# Minibinder variants against the Burkholderia addiction module toxin RelE

Target sequence: MAIKSIRRKARFQKEYDGLTDELRGQVDDALRDLMSDPIPAGRRFHSLNGFKNPKIYTIDVTSNKAYKISVEIDGTCATLRRVATHREIDRAP

Starting binder: DEEEEEEEMSLEEYLFELFADRVEGDPRFRRLRRALGMSKSEFEAFVRRFYAATGPSTTQAFRELKRIFERLAARKAA

Every structure and binding outcome here came from computation, and none was measured.

## L18R and F43M

Binder Leu18, in helix 1, lay against the target's Tyr16 and Asp28, while Phe43 in helix 3 had no lasting target contact. As a result of L18R and F43M, predicted affinity rose over the starting design, and this variant became the reference for further mutations.

Arg18 kept both contacts, and Met43 stayed out of the interface. A positive side chain may have suited the target's Asp28 despite its nearby Arg8, but neither mutation was tested alone.

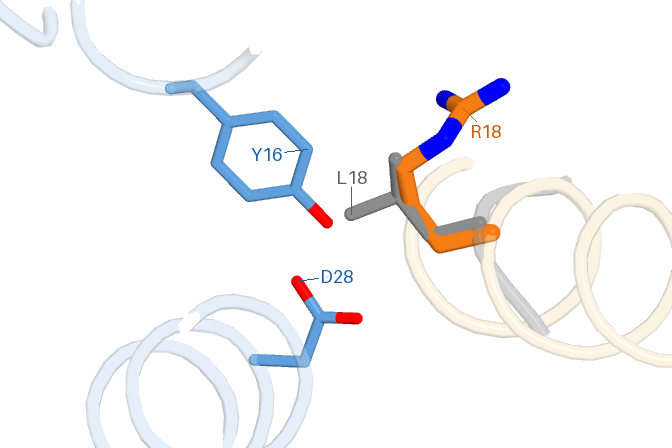
L18R beside target Tyr16 and Asp28, with the old side chain gray, the new one orange and target residues blue. Throughout, dashed lines are the polar contacts of just the one model drawn; the discussion ignores those that don't recur across predictions.

## E5K, E7Y, M9F and R22P

In the binder's N-terminal loop, Glu5 rested on target Lys9, Glu7 grazed target Ile6 and Arg7, and Met9 shared a backbone hydrogen bond with that Ile6. Binder Arg22 skimmed target Asp21 and Gly25. The predicted outcome against the reference was a large loss.

No reliable complex emerged. Pro22 may have disrupted helix 1, or Lys5 may have been repelled by the target's basic residues.

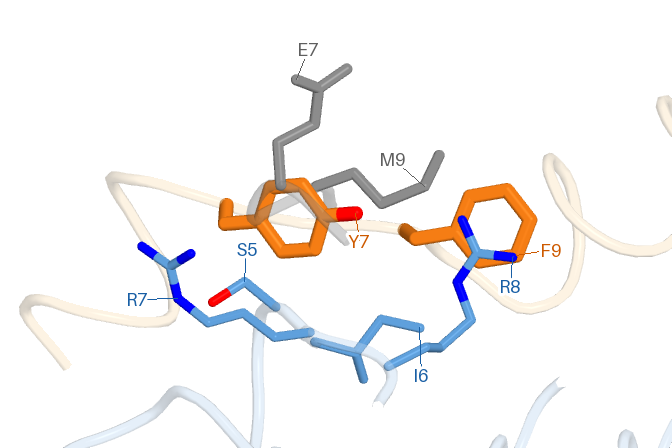
E7Y and M9F overlaid on the reference pose, with target Ser5, Ile6, Arg7 and Arg8.

## E4R and S10P

Binder Glu4 formed a backbone hydrogen bond with target Ala10, and Ser10 brushed target Lys4 and Ser5. Modelling suggested that E4R and S10P left recognition about the same, and they were not kept.

Arg4 retained the bond, Pro10 remained peripheral, and binder Glu2 gained a salt bridge with target Arg11. The charge reversal was probably tolerated because position 4 bound through its backbone.

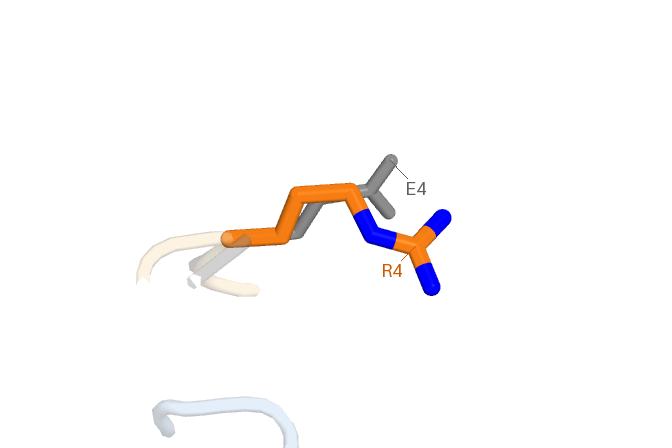
E4R, with no target residue near enough to draw.

## E3K, E4Q, L15E and Y51E

Binder Glu3 had no persistent contact, and Glu4 bonded to the backbone of target Ala10. Leu15 in helix 1 nestled against target Asp28, Leu31 and Arg32, and Tyr51 in helix 3 hydrogen-bonded to that arginine. With these mutations, predicted affinity worsened sharply.

The variant could not be placed with confidence. Glu15 plausibly hurt by bringing a negative charge against the target's Leu31 and Asp28, though Glu51 was also a suspect.

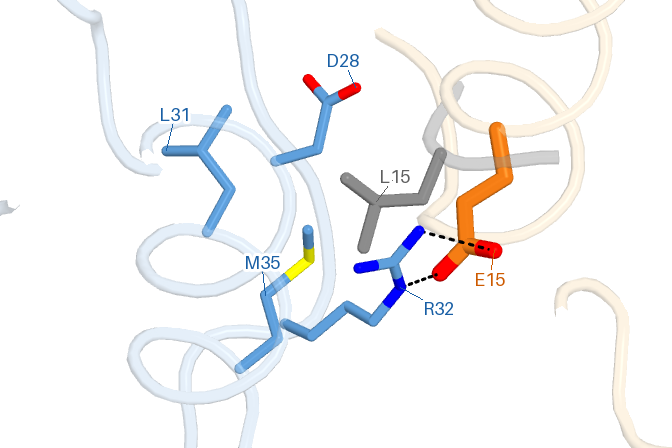
L15E with target Asp28, Leu31, Arg32 and Met35.

## E5V, M9V, P56L and T58A

Binder Glu5 leaned on target Lys9, and Met9 bonded to the backbone of target Ile6. The backbone of loop residue Pro56 bonded to target Arg32, and Thr58 in helix 4 bonded to target Asp29 through both backbone and side chain. There was reason to expect stronger binding from this variant, which became the reference.

Val5 lay against target Arg7, and Val9 added packing with target Ile6. Leu56 and Ala58 kept their backbone bonds, with Ala58 giving up the side-chain bond but settling against target Gly25. Valine favors extended backbones, which may have helped the loop follow the target's strand, although no mutation could be credited individually.

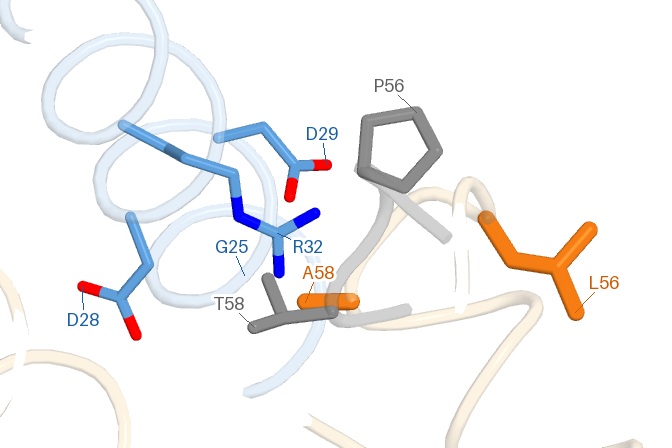
T58A and P56L with target Gly25, Asp28, Asp29 and Arg32.

## E4A, E6D, L15F and Y51E

Binder Glu4 and Glu6 made backbone bonds to target Ala10 and Arg8, respectively. Leu15 met target Asp28, Leu31 and Arg32, while Tyr51 now only grazed that arginine. After these mutations, predicted affinity fell steeply.

Asp6 added a salt bridge with target Arg8, and Phe15 kept the leucine's partners. However, binder Leu11, Arg18 and Leu56 lost contacts with target Leu31, Asp28 and Arg32, respectively. The bulkier Phe15 or the charged Glu51 may have unsettled the fit against the target's helix.

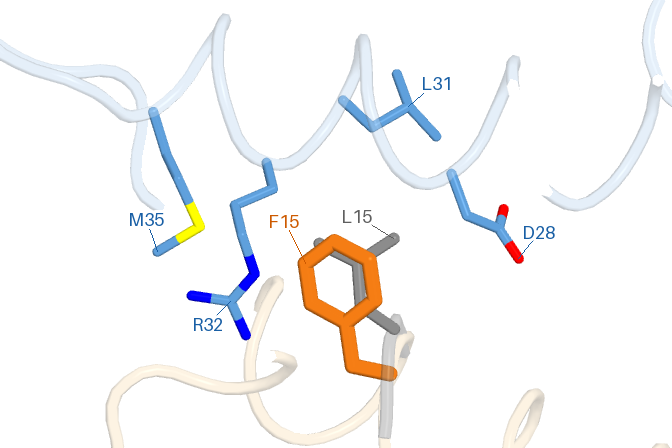
L15F with target Asp28, Leu31, Arg32 and Met35.

## E7D and Y51E

Binder Glu7 made only glancing contact with target Ile6 and Arg7, as did Tyr51 with target Arg32. Relative to the reference, the computed outcome was a heavy loss.

Asp7 stayed peripheral. Glu51 formed a salt bridge with target Arg32, but binder Leu56 lost its bond to that residue and Ala58 left target Gly25. All variants carrying Y51E fared much worse, suggesting that the tyrosine supported this region in a way glutamate could not.

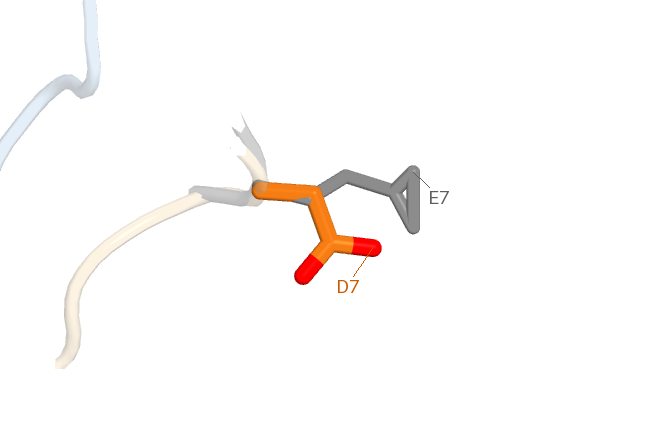
E7D, with no target residue within drawing range.

## E6G and E8K

Binder Glu6 lay along target Arg8, bonding to its backbone. Glu8 hydrogen-bonded to target Ser5 and touched target Arg7 and Cys77. The model suggested that E6G and E8K had little net effect on recognition, so the reference stood.

Gly6 lost the backbone bond, and Lys8 kept its packing but lost its hydrogen bond and brought like charge near target Arg7. Binder Glu3 replaced Glu4 as the partner of target Ala10, and Glu2 formed a salt bridge with target Lys9. This rearrangement may have compensated.

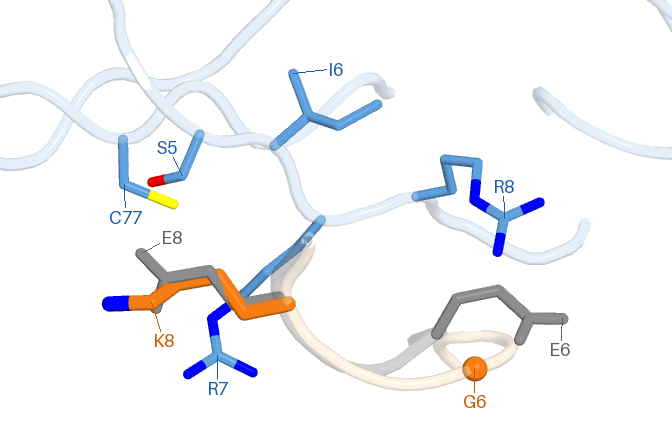
E8K and E6G with target Ser5, Ile6, Arg7, Arg8 and Cys77.

## E8D and L11I

Binder Glu8 contacted target Ser5, Arg7 and Cys77. Leu11 in helix 1 sat among target Ser5, Ile6, Leu31 and Met35 and bonded to the backbone of target Lys4. Modelled affinity for the target was far worse with E8D and L11I.

The shorter Asp8 reached only target Arg7. Ile11 kept the backbone bond, but its packing shifted from target Ser5 to Lys4. Either the lost reach or isoleucine's branching next to the backbone could have been responsible.

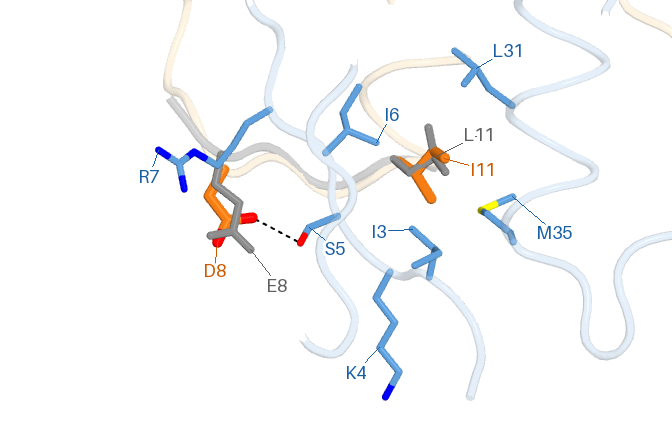
L11I and E8D with target Ile3, Lys4, Ser5, Ile6, Arg7, Leu31 and Met35.

## V5T, L11K, E12N and L15Y

Binder Val5 touched target Arg7, and Glu12 skimmed target Lys4 and Met35. Leu11 and Leu15 together covered the target's patch around Ile6, Leu31 and Met35. These mutations were expected to make binding much weaker.

No dependable binding mode was found. A charge at position 11 and a large polar ring at 15 were probably poor matches for this greasy surface.

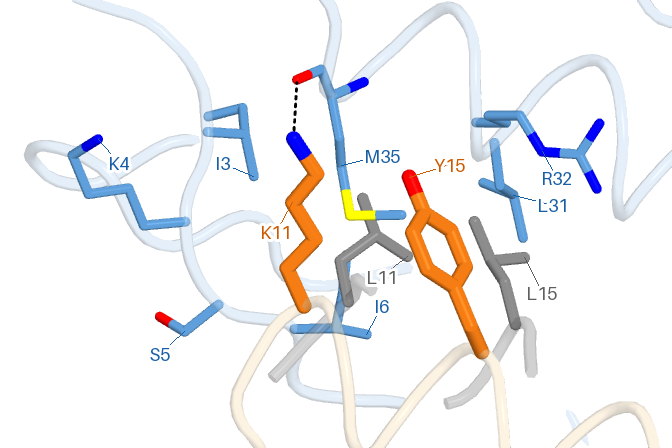
L11K and L15Y with target Ile3, Lys4, Ser5, Ile6, Leu31, Arg32 and Met35.

## L11P and E12K

Binder Leu11 filled that patch and bonded to the backbone of target Lys4, with Glu12 at the rim. As a result of L11P and E12K, computed affinity dropped greatly.

The complex's geometry was uncertain. Proline lacks both leucine's reach and a backbone NH, so it may have compromised packing and hydrogen bonding together.

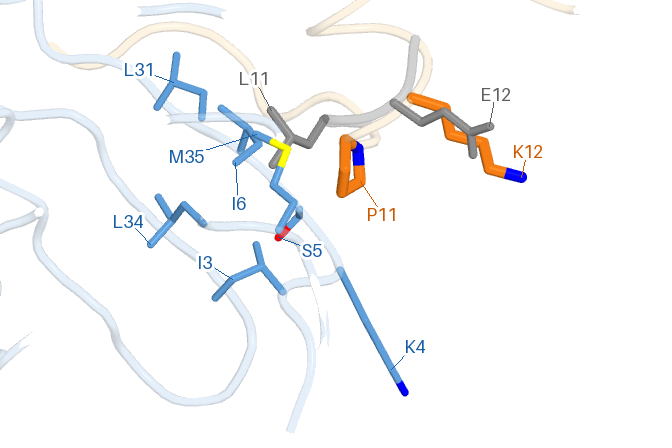
L11P and E12K with target Ile3, Lys4, Ser5, Ile6, Leu31, Leu34 and Met35.

## E4G, S10P, E12P and A52V

Binder Glu4 bonded to the backbone of target Ala10. Ser10 and Glu12 lay loosely near target Lys4, and Ala52 in helix 3 had no regular target partner. Compared with the reference, the predicted outcome was a loss.

Gly4 kept its bond and Pro12 met target Met35, but binder Leu11, Leu15 and Ala58 lost target Ser5, Leu31 and Gly25, respectively. S10P had been tolerated earlier, so a second proline near the start of helix 1 may have shifted the leucines.

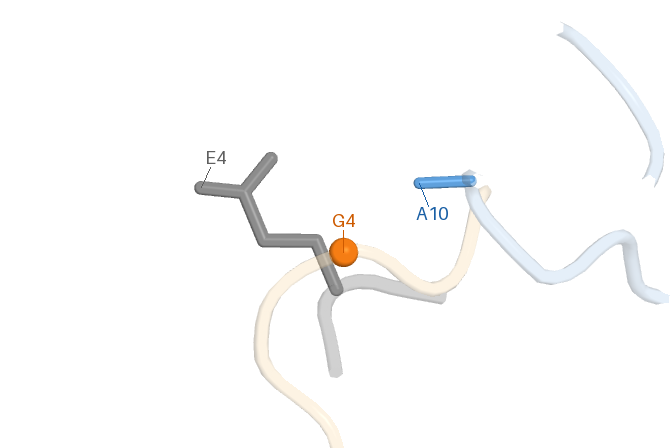
E4G with target Ala10.

## L11I and R22A

Binder Leu11 occupied the target's nonpolar patch, while Arg22 only brushed target Asp21. Modelling suggested that L11I and R22A severely hindered recognition.

Ile11 touched target Ile3 and Lys4 but no longer Leu31, and Ala22 made no lasting contact. With both L11I variants faring much worse, leucine's shape seemed to matter beyond its hydrophobicity, although L11I was never isolated.

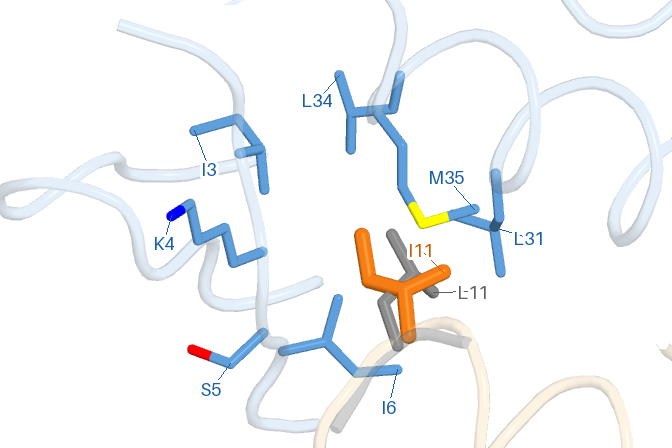
L11I with target Ile3, Lys4, Ser5, Ile6, Leu31, Leu34 and Met35.

## E6Q and A58L

Binder Glu6 ran along target Arg8, and Ala58 sat against target Gly25 with a backbone bond to target Asp29. Predicted affinity was roughly maintained with E6Q and A58L, and neither was carried forward.

Both backbone bonds survived. Gln6 added a hydrogen bond to target Arg8, while Leu58 traded target Gly25 for packing with Asp28, Asp29 and Arg32. Nonpolar bulk may have gained little on such a charged surface.

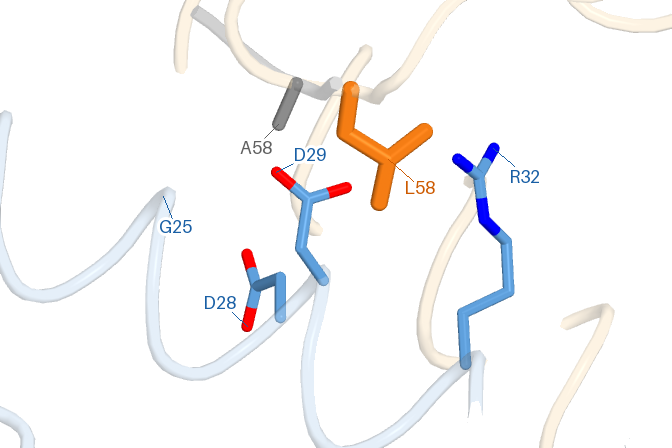
A58L with target Gly25, Asp28, Asp29 and Arg32.

## S10D and L15M

Binder Ser10 grazed target Lys4 and Ser5, and Leu15 fitted against target Asp28, Leu31 and Arg32. There was reason to expect weaker binding with S10D and L15M.

Asp10 stayed marginal. Met15 lost target Arg32, and binder Leu11 lost target Leu31. The more flexible methionine probably filled the site less snugly.

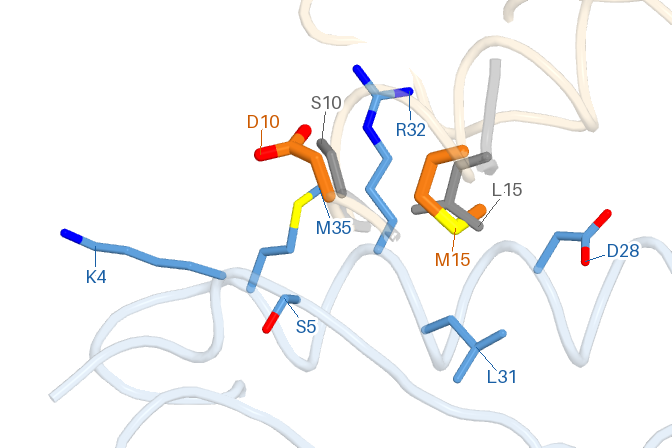
L15M and S10D with target Lys4, Ser5, Asp28, Leu31, Arg32 and Met35.

## E3M, L11V, R18F and S57R

Binder Glu3 touched target Lys9, Leu11 sat in the nonpolar patch, Arg18 met target Tyr16 and Asp28, and Ser57 skimmed target Asp29. With these mutations, predicted affinity decreased drastically.

No trustworthy complex was obtained. The short Val11 may have underfilled the patch, but the other mutations could have contributed.

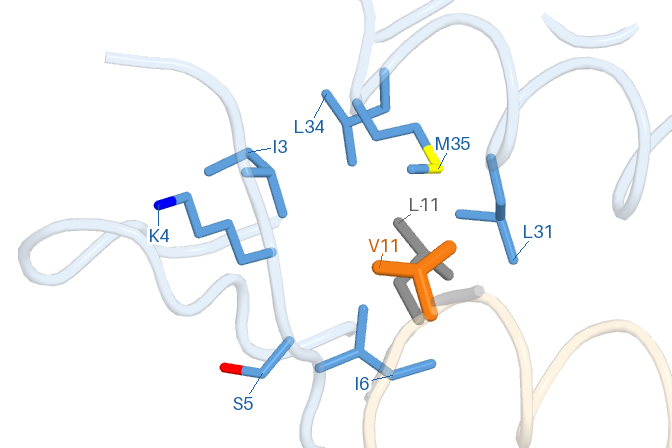
L11V with target Ile3, Lys4, Ser5, Ile6, Leu31, Leu34 and Met35.

## E6G and S57E

Binder Glu6 rested on target Arg8 and bonded to its backbone, while loop residue Ser57 lightly touched target Asp29. The predicted outcome against the reference was a gain, and both mutations were kept.

Gly6 retained the backbone bond and added one to target Arg7. Binder Glu2 gained a backbone bond and a salt bridge with target Arg11. Glu57 lay against target Asp29 despite their like charges. Glycine may have let the loop settle, but E6G had brought no gain alongside E8K, so the contacts left the cause unresolved.

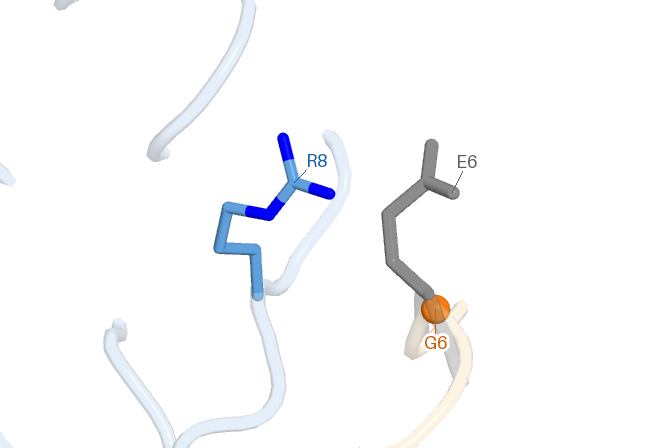
E6G with target Arg8.

## Final design

The best design carried E5V, E6G, M9V, L18R, F43M, P56L, S57E and T58A. It had a confidently modelled interface and was predicted to bind far better than the start.

Final sequence: DEEEVGEEVSLEEYLFERFADRVEGDPRFRRLRRALGMSKSEMEAFVRRFYAATGLEATQAFRELKRIFERLAARKAA

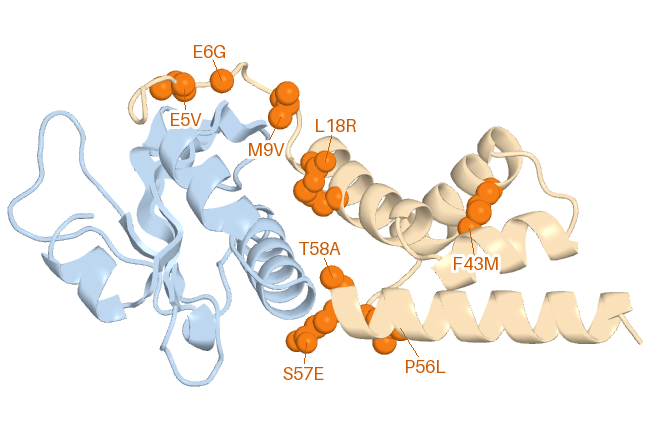
The final complex, with the target pale blue, the binder pale orange and side chains changed from the start as orange spheres.

## What the predictions favored

The predictions favored leucine at binder positions 11 and 15, covering target Ile6, Leu31 and Met35. Every variant replacing either was worse, even with nonpolar substitutes, though all carried other mutations.

They also favored an extended N-terminal loop making backbone bonds along the target from Lys4 to Arg11. The best version had valines at binder positions 5 and 9, glycine at 6, glutamates at 2 and 3 facing the target's basic residues, and a long side chain at 8.

Along the target's helix, the favored binder had Arg18 near target Asp28, Tyr51 beside target Arg32, and backbone bonds from positions 56 and 58 to target Arg32 and Asp29. Alanine sufficed at 58. The predictions argued against glutamate at 51, proline within helix 1, and new salt bridges that came at the expense of existing packing.